User: How does a binder cover a greasy patch of β-strands when acidic side chains lie all around it? That is the problem posed by this site on UPF0231 protein YPDSF_2941 from Yersinia pestis, and I have an 85-residue helical minibinder.

Target: MDYEFLRDLTGQVLVKFSMGHEVIGHWLNEEIKGDLVKLDHIETAADGVRGSERQWQLPGHEYTLWLDGEEVMVRANQLDLDGDEMEEGMNYYDEESLCLCGLEDFLLVLKGYRAFITQ

Starting binder: SNRYRRAVRRLRKMSEMLGVDISMEEFRFFVELLREAGNEEDAYFVMNEFLKELLRERKRGKEYDWEEFKELVRELLRERRRRNQ

Co-folded model of the target and the binder:
């Protein structure tokens, strides 16, 4: 998983990932927003599930983080909408609606994000 | 293989998290695609593309041709590998 941190014209941190991982960047921007306490909480939760069958999740406004001892999923909450609630054209958001990756790779991303926002 | 058993476990977890029932045909197709992955990074890529396309198929309501989808994922894997050079 390749990534790079940038700042946009408004000063907001952006995460640039290889194709298919943009959701992690969107989640960082919408749910974390540089909150170091929230990052600490997530890292502590990850330590708590490591080596076990347990799972942990962090529901947000737009995205939900889910993790266990092996892997992480970030998903858009709009995926909970049924077909009756879907508008024509909503399918174009599916490409940026979820990302599954390894737990350790995800934690490395969080470490890099922390370093970038605190420099 | 160990990778196959892990793929079954992973797909079941993802099915539960996404609230999507995955048919036996779709599961066999997923396993076939995972054989195209040569490493863990490609395996995650395949899983992500399968899940996204499955969700699109559910929302579109059209029957899906597995051979067409398989060729799509193969093309995406080739493109991904070219970009990583």
């Amino acid at each position: 998983m390749d990534y790079e941190f940038l700042r946009d014209l408004t000063g907001q941190v952006l995460v640039k990932f290889s194709m298919g991982h943009e959701v992690i960047g969107h989640w960082l921007n919408e749910e974390i927003k540089g909150d170091l306490v929230k990052l600490d909480h997530i890292e502590t939760a990850a330590d708590g599930v490591r080596g076990s069958e347990r799972q942990w999740q962090l529901p947000g406004h737009e995205y939900t983080l889910w993790l266990d001892g092996e892997e992480v999923m970030v998903r858009a909450n709009q995926l909970d909408l049924d077909g009756d609630e879907m508008e024509e054209g909503m399918n174009y958001y599916d490409e940026e609606s979820l990302c599954l990756c390894g737990l350790e790779d995800f934690l490395l991303v969080l470490k890099g994000y922390r370093a970038f926002i605190t420099q | 293989s160990n990778r196959y058993r892990r793929a079954v476990r992973r797909l079941r977890k993802m099915s539960e998290m996404l609230g999507v029932d995955i048919s036996m045909e779709e599961f066999r197709f997923f396993v076939e695609l995972l054989r195209e992955a040569g490493n863990e990074e490609d395996a995650y890529f395949v899983m992500n593309e399968f899940l996204k396309e499955l969700l699109r198929e559910r929302k579109r309501g059209k029957e899906y041709d597995w051979e067409e989808f398989k060729e799509l994922v193969r093309e995406l894997l080739r493109e991904r590998r070219r970009r990583n050079q």

Expert: It needs nonpolar side chains for the patch and positive charges for the rim. All structures and outcomes here are computational predictions, plausible but not measured. Binder helix 1 lays M14, M17 and L18 across target W66, M73, L98 and L100, while its R9, R10 and K13 pair with target D68, E70 and E71. Helix 3 adds Y44, M47 and N48 around target L100.

User: Do Y44→M and M47→V undermine what the starting binder does well?

Expert: Yes, severely: the model cannot place this mutant with confidence. Binder Y44 hydrogen-bonds to target E71 and covers L100, C101 and G102, while binder M47 rests on L100. Losing the ring and hydroxyl while shortening a neighbor probably exposes this patch.

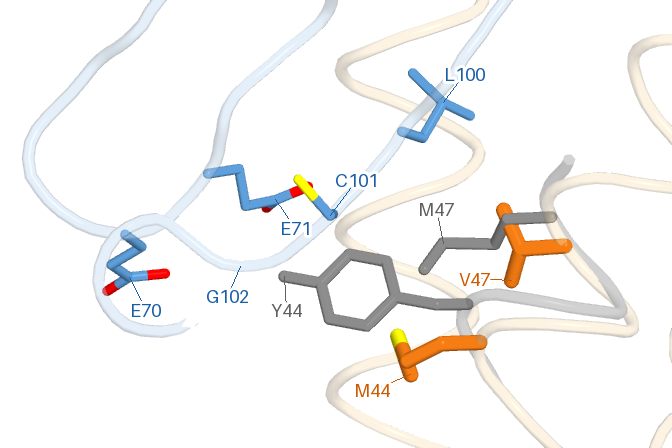
Y44→M and M47→V near target E71 and L100, with old side chains gray, new ones orange and target residues blue. The close-ups each come from a single predicted structure, whose polar contacts are dashed; the discussion ignores those that don't recur across predictions.

User: Would L55→I with L72→Y hurt the binder's grip?

Expert: No, predicted binding improves. Binder I55 only grazes target L79, which leucine packed against, and position 72 has no steady contact either way, so the cause is unclear. Elsewhere, binder R56 gains a salt bridge to target D94, and binder K59 a hydrogen bond to L79's backbone. This becomes the best design so far, and both substitutions carry forward.

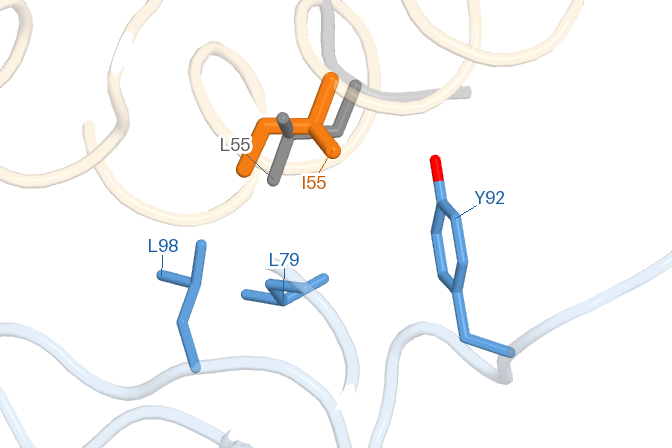
L55→I beside target L79, Y92 and L98.

User: Can I order M17→L with R80→W without worrying about losing binding?

Expert: No, binding is expected to drop sharply. Binder L17 still sits on target W66 and M73, and binder W80 rests on target M19, which arginine only brushed. Those contacts don't explain the loss, and neither substitution is kept.

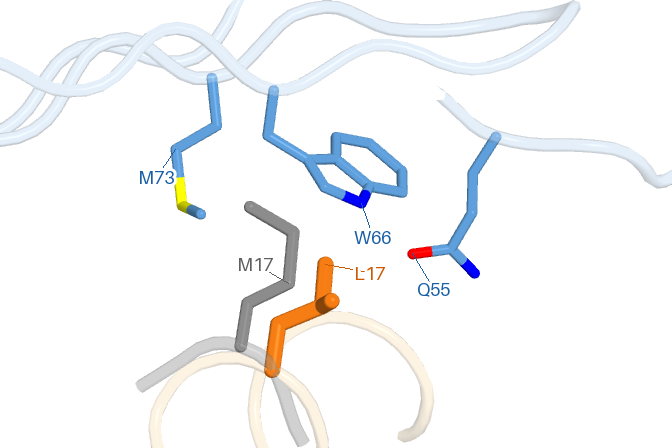
M17→L beside target W66 and M73.

User: Would Y44→Q with F45→L bind better or worse than the best design so far?

Expert: Much worse, by prediction. Binder Q44 hydrogen-bonds to the backbone of target L100 but gives up tyrosine's broad packing and its bond to E71. Binder position 45 is marginal with either residue, so I suspect the missing tyrosine.

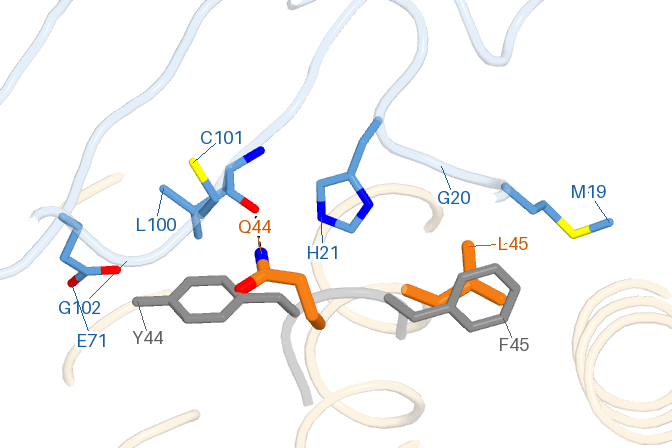
Y44→Q and F45→L near target M19, G20, E71 and L100.

User: Do R9→K and K52→L undermine the best design so far?

Expert: Yes, the prediction is worse. Binder L52 lies against target L98 as lysine did, but binder K9 loses arginine's salt bridge to target E70. Lysine keeps the charge, yet may lack the reach.

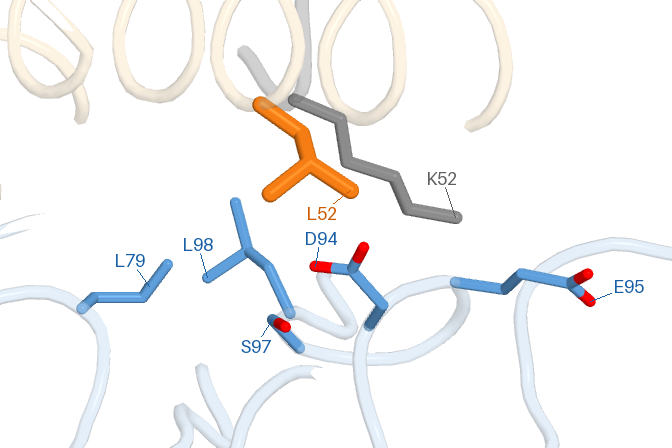
K52→L beside target E95 and L98.

User: Would R9→E with R80→K hurt the grip?

Expert: Yes, the predicted loss is large, with no reliable bound structure. Binder R9 paired with target E70, and glutamate would probably be repelled there. Binder R80 only brushed target S18 and M19, so the charge reversal is the likelier cause.

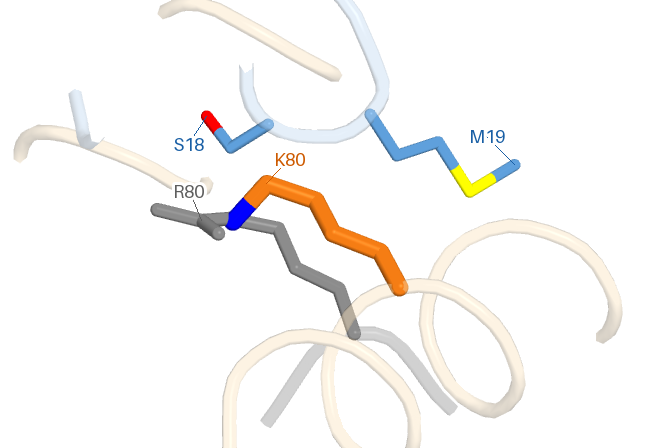
R80→K beside target S18 and M19.

User: Can I order Y44→P with F45→A without losing binding?

Expert: No, expect a steep drop, as the model finds no convincing fit. Proline removes the binder ring covering target L100 through G102 and may distort helix 3. Alanine also removes binder F45's bulk near target M19.

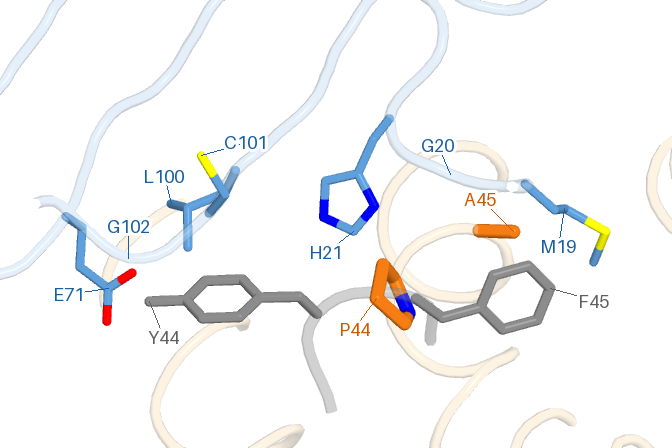
Y44→P and F45→A near target M19, E71 and L100.

User: Is N48→Y with L51→P better or worse?

Expert: Far worse in the model, with no trustworthy placement. Binder N48 fits against target C99 and L100, where tyrosine may be too large. Binder L51 contributes little contact, but proline could kink its helix.

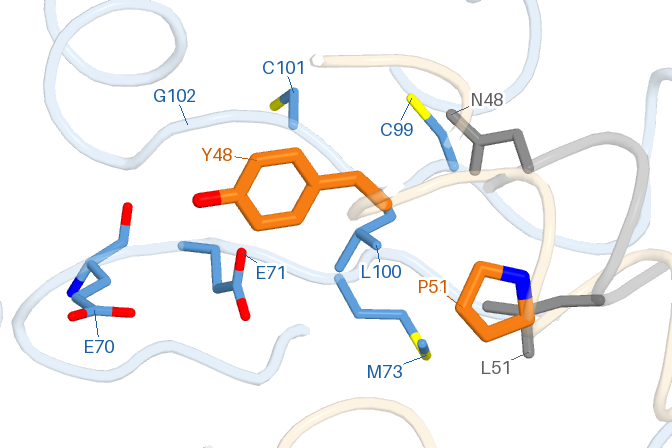
N48→Y and L51→P, laid onto the earlier design's pose, near target M73, C99 and L100.

User: Do R10→H and E41→N undermine the interface?

Expert: Yes, predicted binding weakens. Binder R10 both packed against target E71 and formed a salt bridge with it, whereas the mostly neutral histidine offers just a hydrogen bond. Binder N41 also gives up glutamate's packing on target M19. Either could matter.

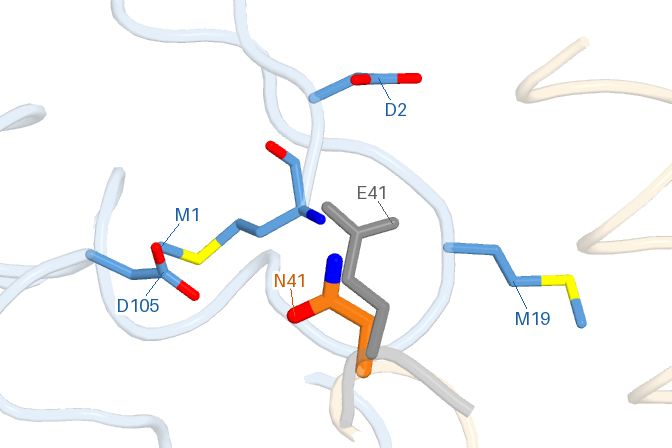
E41→N near target M1, M19 and D105.

User: Would M17→Y with R56→N hurt the grip?

Expert: Yes, badly, and the model settles on no dependable complex. A rigid tyrosine may fit poorly where the binder's flexible M17 meets target W66 and M73. Neutral N56 also cannot keep the binder's salt bridge to target D94.

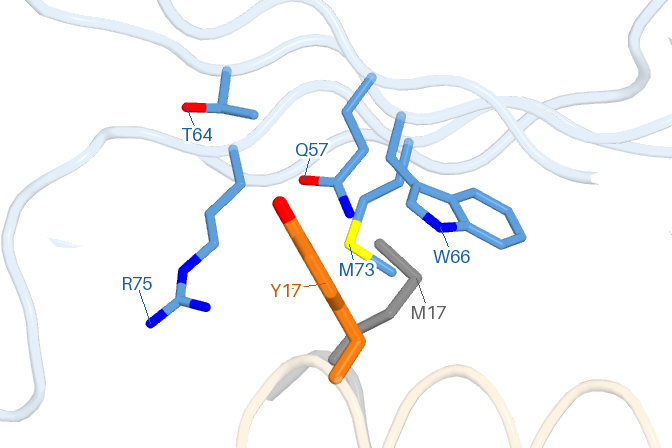
M17→Y beside target W66, M73 and R75.

User: Can I safely order F45→Y with N48→L?

Expert: No, computed binding falls a long way. Binder L48 meets target L98 instead of C99 and L100, losing asparagine's hydrogen bond to the L100 backbone, and binder Y45 makes no lasting contact. The whole binder shifts, costing its K13 the salt bridge to target E71 and its Y44 some packing. That displacement may explain the loss.

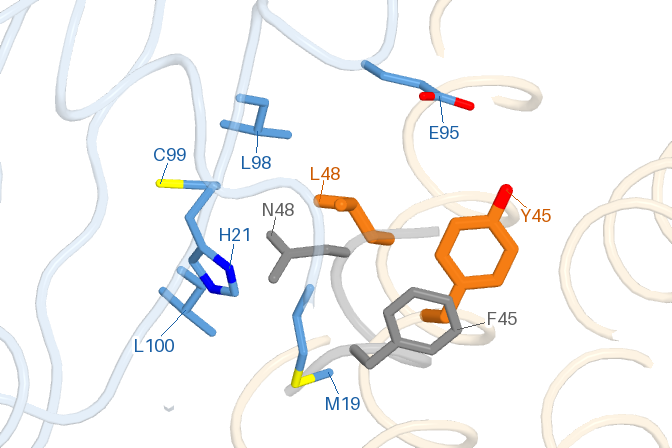
N48→L and F45→Y near target M19, L98 and L100.

User: Would E41→N with R80→A bind better or worse?

Expert: Worse, according to the model. Binder N41 now only skims target M19, and binder A80 loses arginine's faint contact with it. Shortening both side chains plausibly leaves that methionine less covered.

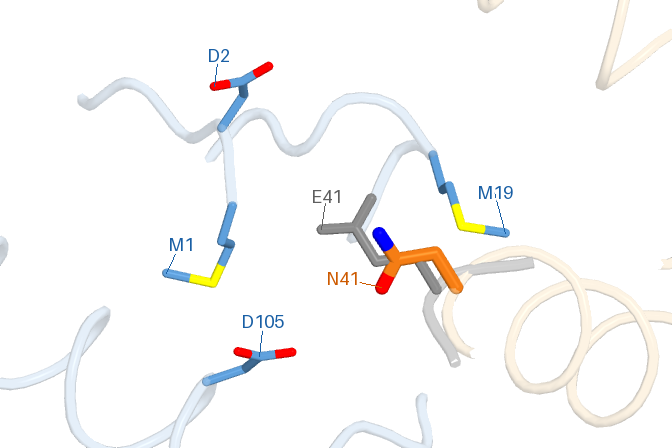
E41→N near target M1, D2 and M19.

User: Do L18→Y and E41→L undermine the best design so far?

Expert: Yes, heavily, and the predicted placement becomes uncertain. Binder L18 nestles against target M73 and L98, where tyrosine could crowd the patch. The other substitution strips a charge from binder position 41, beside target M19, and I cannot separate their effects.

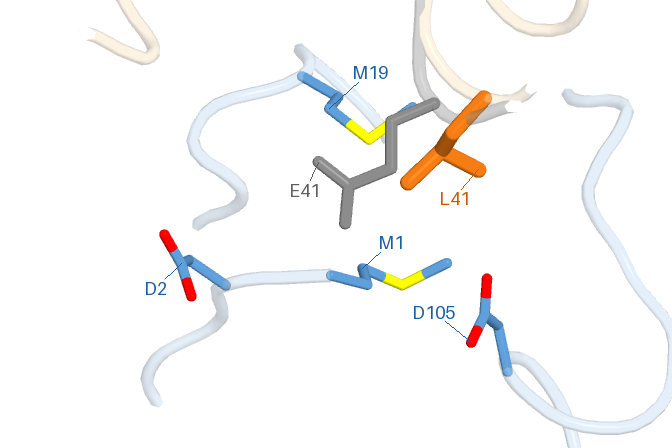
E41→L, laid onto the earlier design's pose, near target M1, M19 and D105.

User: Would R6→H with R80→Q hurt the grip?

Expert: Yes, it is predicted to loosen. Binder position 6 still just grazes target E70, and binder Q80 gains packing on target M19, so direct contacts explain little. Removing positive charge may weaken attraction to this acidic target.

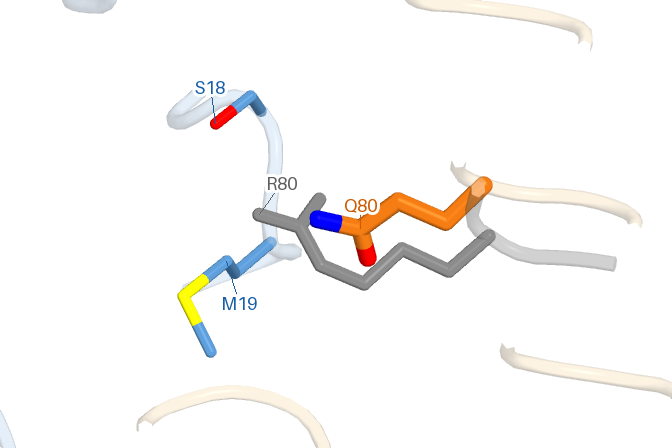
R80→Q beside target S18 and M19.

User: Can I order R6→Y with N84→D without worry?

Expert: No, binding is expected to decline. Binder Y6 loses arginine's slight contact with target E70, and binder position 84 has no steady partner before or after. A more negative binder may be less welcome, and its Y44 also stops packing on target E71.

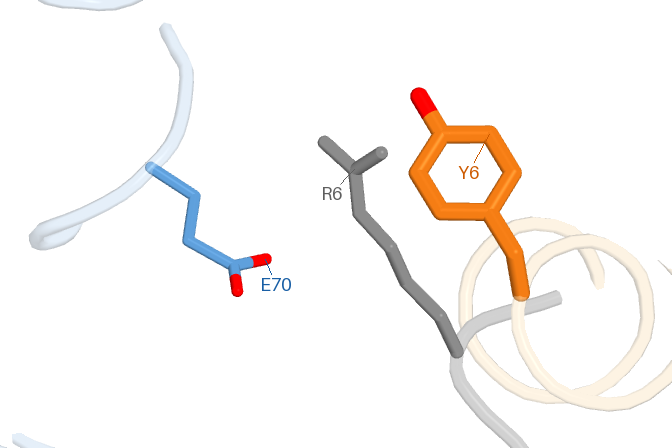
R6→Y beside target E70.

User: Is K13→H with M17→F better or worse?

Expert: Far worse as modelled, with no credible docking. Binder K13 lays its chain on target W66 and pairs its charge with D68 and E71, a double role histidine is unlikely to fill. Binder F17 may also crowd target W66 and M73.

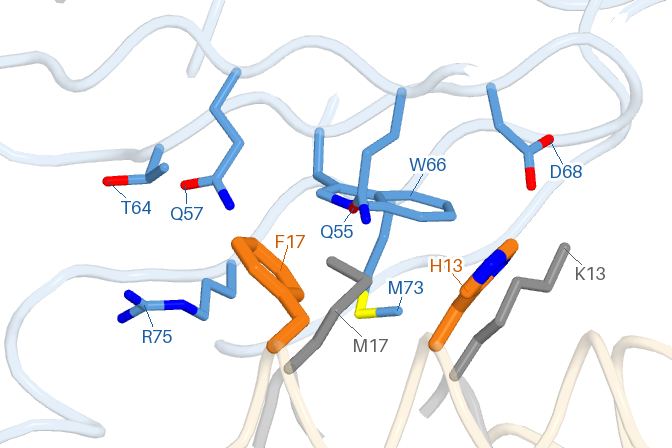
K13→H and M17→F near target W66, D68 and M73.

User: Do R6→P and N48→K undermine the interface?

Expert: Yes, greatly, and the model cannot seat the binder reliably. Proline could disturb binder helix 1 near target E70. Lysine puts a long, charged chain where the binder's compact N48 met target C99 and L100.

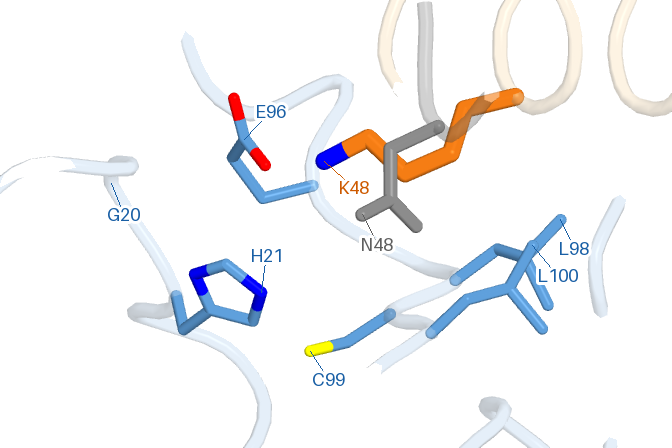
N48→K beside target L98, C99 and L100.

User: Would N48→T with R80→K hurt the grip?

Expert: No, predicted binding improves greatly, and both substitutions are kept. Binder T48 packs on target L98, giving up asparagine's bond to the L100 backbone, so that bond appears dispensable. Leucine also reached L98, but smaller threonine may do so without displacing the binder. Binder K80 settles on target M19, and binder M14 gains packing on target E71 and M73. Neither substitution can take sole credit, though this strengthens the case against R9→E, which accompanied R80→K earlier.

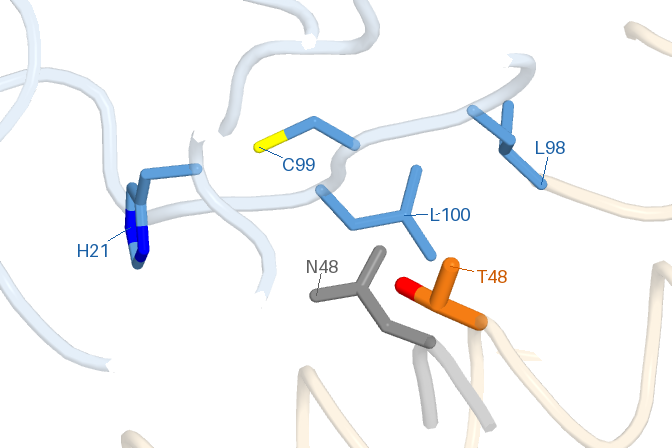
N48→T beside target L98, C99 and L100.

User: Which design is best overall, and what does this target want?

Expert: The best carries N48→T, L55→I, L72→Y and R80→K, and is predicted to bind far better than the start.

Final binder: SNRYRRAVRRLRKMSEMLGVDISMEEFRFFVELLREAGNEEDAYFVMTEFLKELIRERKRGKEYDWEEFKEYVRELLREKRRRNQ

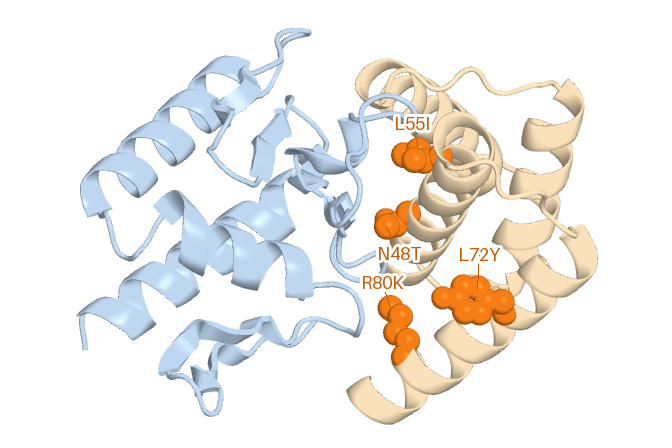
The final complex, with the target pale blue, the binder pale orange and side chains that differ from the start as orange spheres.

Substitutions come in pairs, so individual preferences are inferences. The predictions favor covering target W66, M73, L98 and L100 with flexible or aliphatic side chains, as binder M14, M17, L18 and M47 do. They favor tyrosine at binder position 44, spanning target L100 through G102 while bonding to E71, and a compact threonine at 48.

At the rim, they favor long, positive side chains, with binder R9, R10 and K13 facing target D68, E70 and E71. Binder K80 and its helix 4 neighbors cover target M19, although contact from position 80 alone does not ensure a gain. The predictions argue against prolines in the contacting helices, aromatic rings at binder positions 17, 18 or 48, replacing binder Y44, and removing or reversing positive charge along helix 1.